# Reading a nanobody interface on ribosome-binding factor A

The surface this nanobody (VHH) covers on ribosome-binding factor A from Eubacteriaceae is built largely from β-strands, with neighbouring helices and loops completing the site. It mixes aliphatic side chains and tyrosines with lysines and acidic residues.

Target sequence: MAKNRINKINETIKQELSSLIRKNIKDPRLTELISVMKVDTTGDLRYAKVYISIFDTDEKKAQAIDILNKAAGFLRKNVGKTLKTHYTPELIFVLDDSIEYGAHIDEVIRKLHKDSQE

Starting binder sequence: EVQLVESGGGLVQPGGSLRLSCAASGFILRFYGMSWVRQAPGKGLEWVATIYGFKGVTDYVDSVKGRFTISRDNAKKSLYLQMNSLRAEDTAVYYCAREGSPPDPFSQRGQGTLVTVSS

All structures and binding effects here are computed rather than measured. Residues are numbered sequentially along each chain, not by an antibody scheme. Each mutant is made from, and compared with, the baseline, meaning the best design so far.

## F31L

In the binder's CDR1, Phe31 rests against the target's Ala62, Ile65 and Leu95, and shares a backbone-to-backbone hydrogen bond with Leu95. Is F31L likely to strengthen binding?

Prediction: Yes, likely, and F31L joins the baseline.

Leucine keeps all these contacts, and the binder's Arg30 gains a salt bridge with the target's Asp66. The smaller side chain may fit this aliphatic patch in a way that lets its neighbour reach the acid.

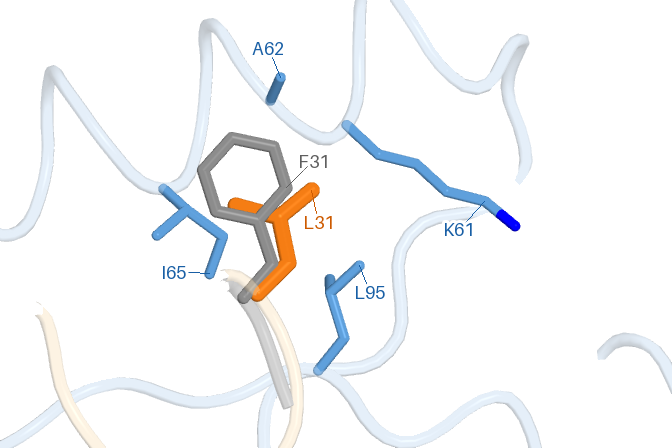
F31L, with the old side chain in gray, the new one in orange, and the target's Lys61, Ala62, Ile65 and Leu95 in blue. Only one of the repeated predictions is pictured each time, with dashes for its possible hydrogen bonds; a bond that most other predictions lack is treated as absent in the text.

## Y52L

The binder's Tyr52, in CDR2, lies against the target's strand residues Lys49, Ile92 and Val94. Does Y52L improve, impair or maintain binding?

Prediction: It likely impairs binding severely, so Tyr52 stays.

The mutant cannot be placed reliably on the target. Leucine is hydrophobic, but it probably lacks the reach and flat face needed to span these side chains.

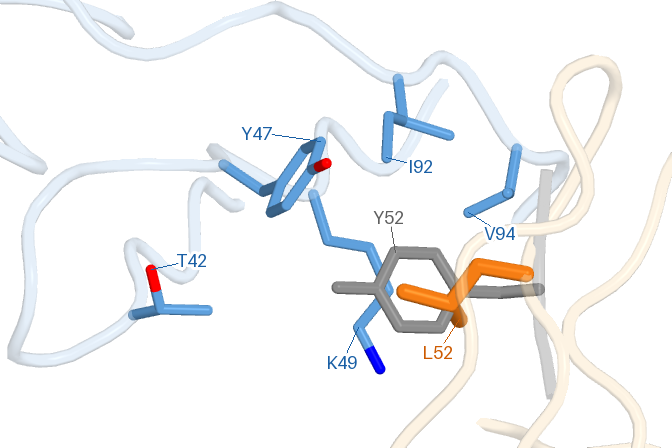
Y52L beside the target's Thr42, Tyr47, Lys49, Ile92 and Val94.

## S101H

Ser101, in the binder's CDR3, touches the target's Lys38 and Tyr51 and forms hydrogen bonds with Asp96, including a backbone bond. Does binding survive S101H intact?

Prediction: Yes, it is expected to stay about the same, and the baseline keeps serine.

Histidine preserves these interactions and adds packing against the target's Met37 and Asp96. There appears to be room for a ring, although the extra contact brings no clear benefit.

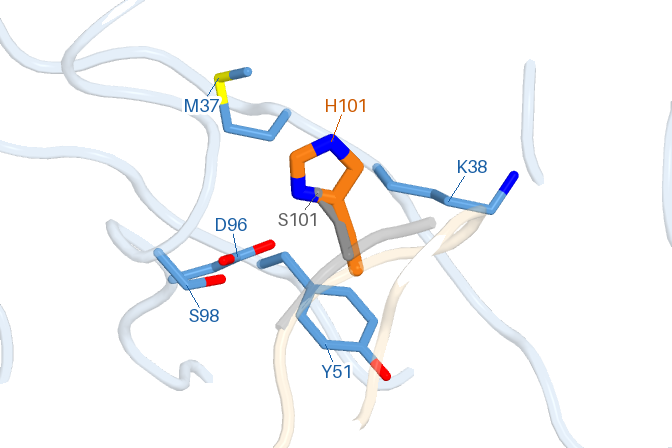
S101H among the target's Met37, Lys38, Tyr51, Asp96 and Ser98.

## Y32N

The binder's Tyr32, in CDR1, leans on the target's Leu95. Does the Y32N mutant bind more tightly than the baseline?

Prediction: No; modelled binding is far weaker, and Tyr32 is retained.

No dependable arrangement of the complex emerges. Asparagine is short and polar, so it is probably a poor replacement for a ring that covers a leucine.

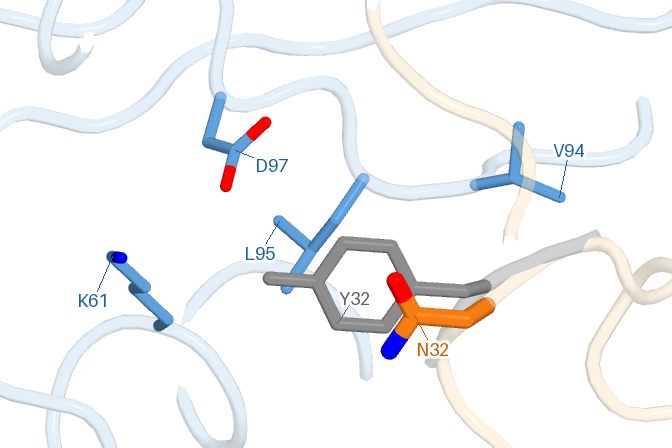
Y32N laid onto the baseline's pose, with the target's Lys61, Val94, Leu95 and Asp97.

## F54D

Phe54, in the binder's CDR2, only grazes the target's Asn69 in the current baseline. Would the F54D mutant bind the target better or worse?

Prediction: Likely better than the baseline, which now becomes F31L+F54D.

Aspartate also just brushes Asn69, so the contacts do not explain the gain. One possibility is that a position with so little to bury suits a small, water-friendly side chain better than an aromatic one.

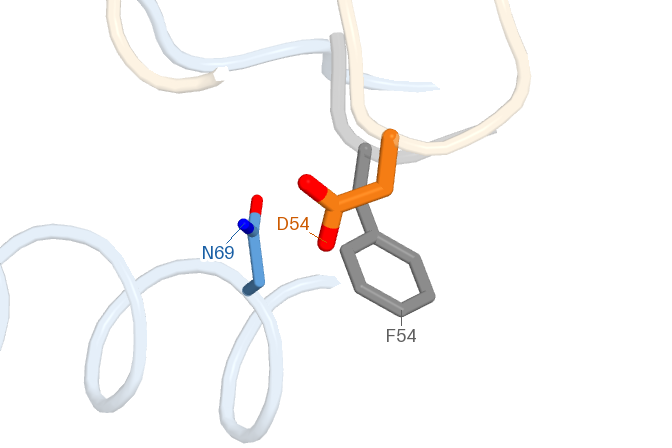
F54D next to the target's Asn69.

## V57G

The binder's Val57, in CDR2, sits against Tyr47 on a target strand. Does V57G send binding up or down, or leave it flat?

Prediction: Sharply down in the model, so Val57 remains.

The binder's position on the target becomes uncertain. Glycine removes the nonpolar side chain that meets the tyrosine and makes the backbone more flexible, and either effect could be responsible.

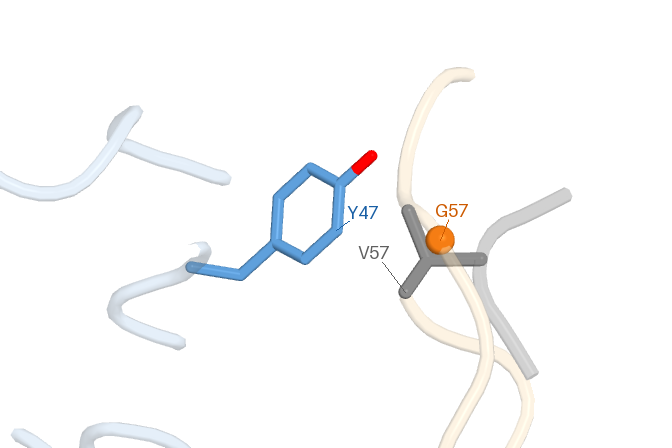
V57G next to the target's Tyr47.

## S101Q

In this baseline, the binder's Ser101 holds the target's loop residue Asp96 through hydrogen bonding that includes a backbone bond. Is S101Q likely to strengthen binding?

Prediction: No, it probably weakens it greatly, and serine stays.

Glutamine contacts the target's Lys38 and Asp96 and still hydrogen-bonds to the latter, but the backbone bond is gone. Elsewhere, the binder's Asp54 gains a hydrogen bond to the target's Asn69. Since the bulky histidine keeps the backbone bond and is tolerated, losing that bond is a likelier cause than size alone.

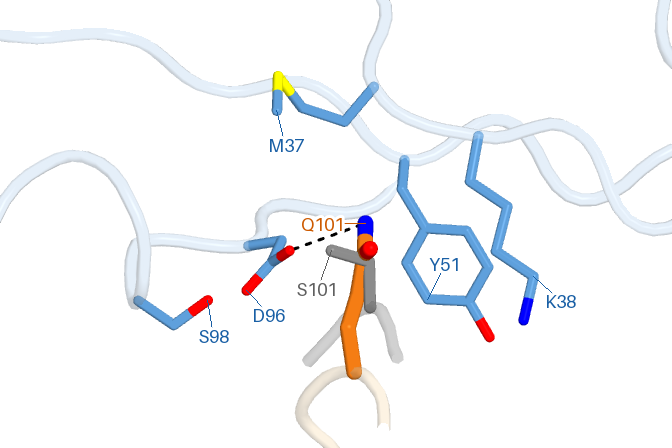
S101Q among the target's Met37, Lys38, Tyr51, Asp96 and Ser98.

## R98N

Arg98, in the binder's CDR3, forms a salt bridge with Asp97 in a target loop. Would you expect R98N to improve, impair or maintain binding?

Prediction: It likely impairs binding by a wide margin, and Arg98 is kept.

The modelled complex is too uncertain to inspect. Asparagine has neither the positive charge nor the length of arginine, which suggests that the loss of the ion pair is costly.

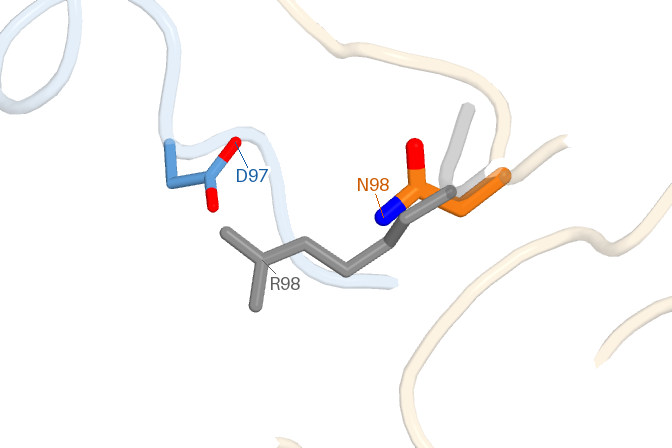
R98N beside the target's Asp97.

## E99Q

The binder's Glu99, in CDR3, makes a salt bridge with the target's Lys49 and a hydrogen bond to its Tyr51. Does binding survive E99Q intact?

Prediction: No, it is expected to weaken considerably, so Glu99 stays.

Glutamine retains the hydrogen bond but loses the salt bridge, and the binder's Tyr52 no longer rests on the target's Val94. Because glutamine and glutamate are nearly the same shape, the comparison points to the negative charge as the important feature.

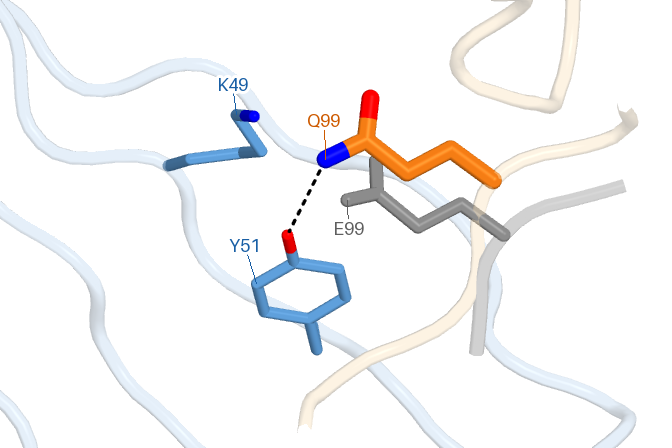
E99Q with the target's Lys49 and Tyr51.

## Y32R

Back in CDR1, the binder's Tyr32 covers the target's Leu95, just before the acidic pair Asp96 and Asp97. Does Y32R give tighter binding than the baseline?

Prediction: No; computed binding is much weaker, and tyrosine remains.

The mutant has no convincing placement on the target. Nearby acids might seem to invite arginine, but this result and Y32N together suggest that the ring's packing matters more than an opportunity for polar contact.

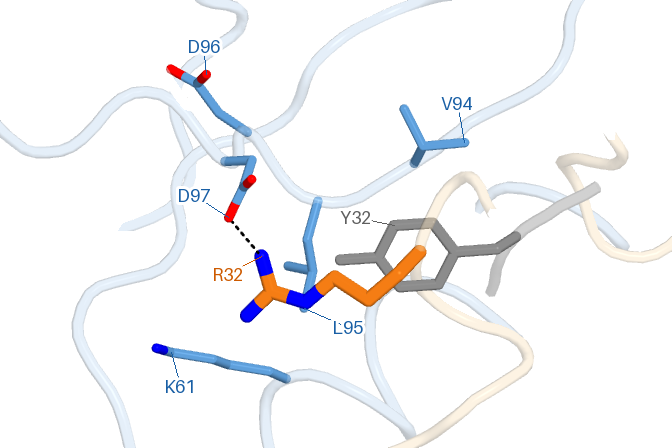
Y32R near the target's Lys61, Val94, Leu95, Asp96 and Asp97.

## E99V

E99V puts a branched, nonpolar side chain where the binder's Glu99 engages the target's Lys49 and Tyr51. Would this mutant bind better or worse than the baseline?

Prediction: Likely far worse, leaving the baseline unchanged.

No trustworthy binding mode is found. Valine's side chain can form neither a salt bridge nor a hydrogen bond, and its hydrophobic surface apparently does not compensate.

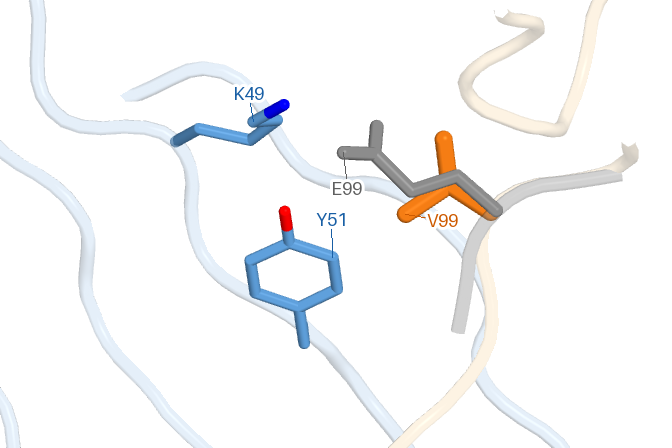
E99V laid onto the baseline's pose, with the target's Lys49 and Tyr51.

## E99A

E99A trims the same binder glutamate, partner to the target's Lys49 and Tyr51, to a methyl side chain. Up, down or flat: how does it affect binding?

Prediction: Steeply down in the model, so glutamate is retained.

Again the complex is poorly defined. Alanine is unlikely to crowd anything, and the simplest inference across glutamine, valine and alanine is that each lacks the charge that pairs with Lys49.

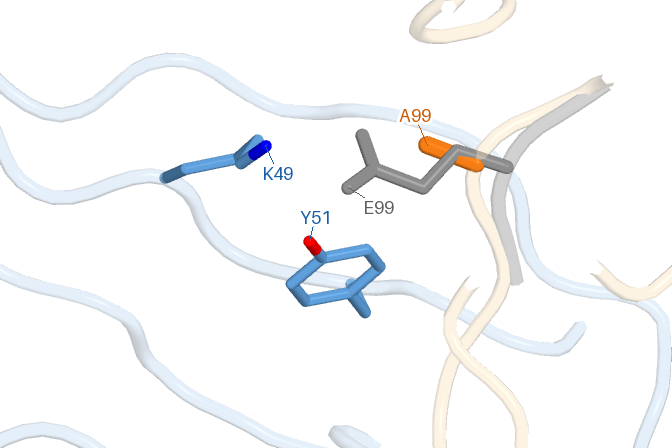
E99A overlaid on the baseline's pose, beside the target's Lys49 and Tyr51.

## G53V

Gly53, in the binder's CDR2, makes only glancing contact with the target's hydrophobic Ile92 and Val94. Is G53V likely to strengthen binding?

Prediction: No, it probably weakens it drastically, and Gly53 stays.

The mutant does not settle into a reliable position. There may be too little room for valine against the strand, or the loop may need a backbone shape that glycine adopts more easily.

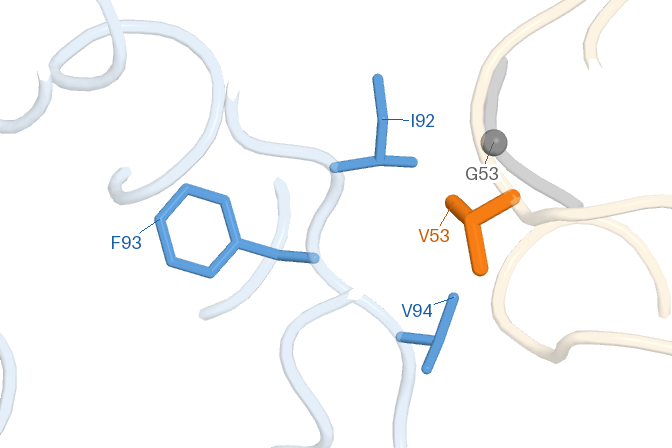
G53V laid onto the baseline's pose, with the target's Ile92, Phe93 and Val94.

## R98F

R98F places an aromatic ring where the binder's Arg98 pairs with the target's Asp97. Does this substitution improve, impair or maintain binding?

Prediction: It likely impairs binding heavily, so arginine remains.

Phenylalanine makes no consistent contact with the target. With a small polar residue and a large nonpolar one both faring poorly, arginine's long reach and positive charge seem to be what counts.

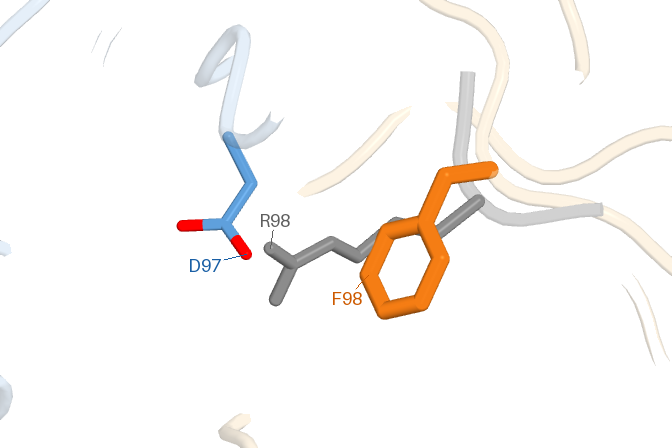
R98F beside the target's Asp97.

## G100E

The binder's Gly100, in CDR3, lightly brushes the target's Tyr51 and Asp96. Does binding come through G100E intact?

Prediction: No, it is expected to weaken greatly, and glycine is kept.

There is no well-defined complex to examine. Glutamate would bring a negative charge close to the target's Asp96 and Asp97, so repulsion is plausible, as are crowding and a change in loop shape.

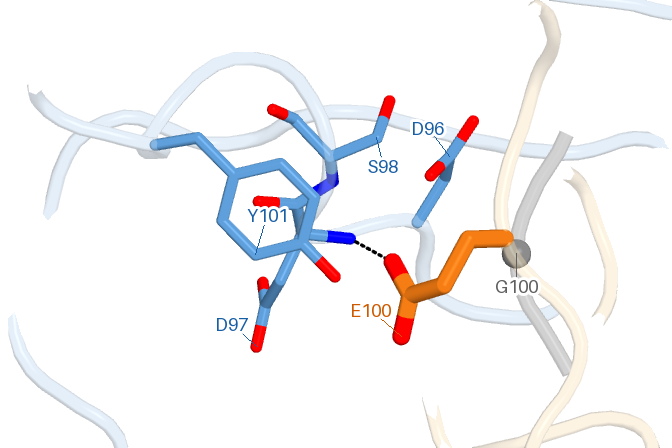
G100E near the target's Asp96, Asp97, Ser98 and Tyr101.

## P102G

Pro102, in the binder's CDR3, has only marginal contact with the target's Lys38 in this baseline. Does the P102G mutant bind more tightly?

Prediction: Yes, it is modelled to bind much more tightly, and P102G is carried forward.

Glycine itself merely skims the target's Ser98. However, the binder's Ser101 gains packing against the target's Tyr51, while the binder's Tyr52 loses its packing against Val94. Removing proline's rigid ring may let CDR3 settle more comfortably on the strands.

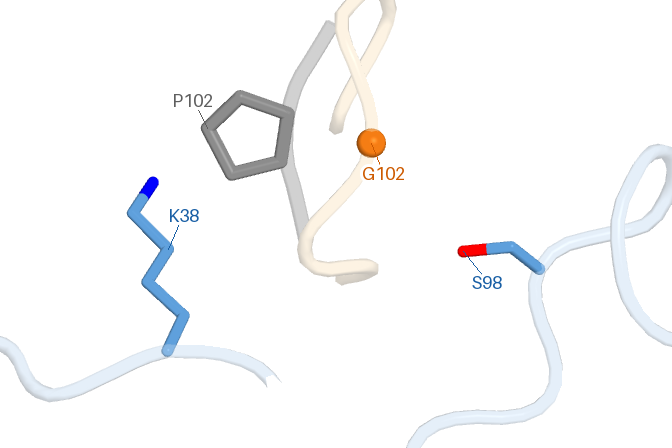
P102G with the target's Lys38 and Ser98.

## What this target wants from a binder

The best design in the series is F31L+F54D+P102G, which is predicted to bind far better than the starting design and has a confidently modelled interface.

Its sequence: EVQLVESGGGLVQPGGSLRLSCAASGFILRLYGMSWVRQAPGKGLEWVATIYGDKGVTDYVDSVKGRFTISRDNAKKSLYLQMNSLRAEDTAVYYCAREGSGPDPFSQRGQGTLVTVSS

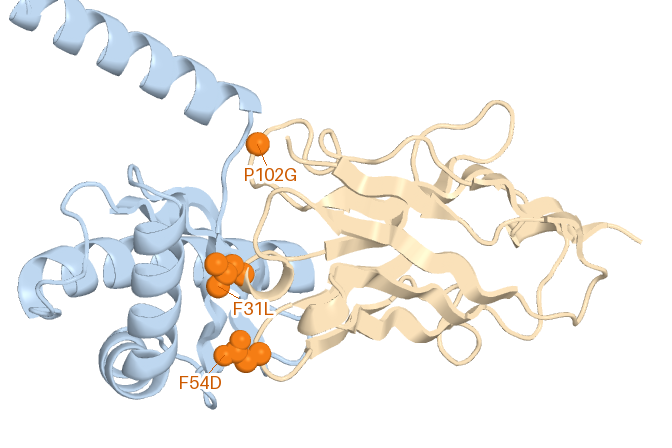
The whole final complex, with the target in pale blue, the binder in pale orange, and side chains that differ from the start as orange spheres.

The predictions favor nonpolar packing from CDR1 and CDR2. On the binder, this means leucine at 31 against the target's Ala62, Ile65 and Leu95, tyrosine at 32 against Leu95, tyrosine at 52 against Lys49 and Ile92, and valine at 57 against Tyr47 and Ile92.

They also favor matched charges, most clearly the binder's Glu99 facing the target's Lys49 and Tyr51. Arginine is preferred at binder position 98, although its salt bridge with Asp97 is not among the final model's main contacts. That model also pairs the binder's Arg30 and Lys55 with the target's Asp66 and Glu90, respectively, but no mutant tests those positions.

Elsewhere in the binder's loops, the predictions favor glycine at 53, 100 and 102, aspartate over phenylalanine at 54, and a residue at 101, serine or histidine, that preserves the backbone hydrogen bond with the target's Asp96. They argue against neutralizing 98 or 99, giving up the rings at 32 and 52, stripping the side chain from 57, or assuming that a glycine with little contact marks a space to fill.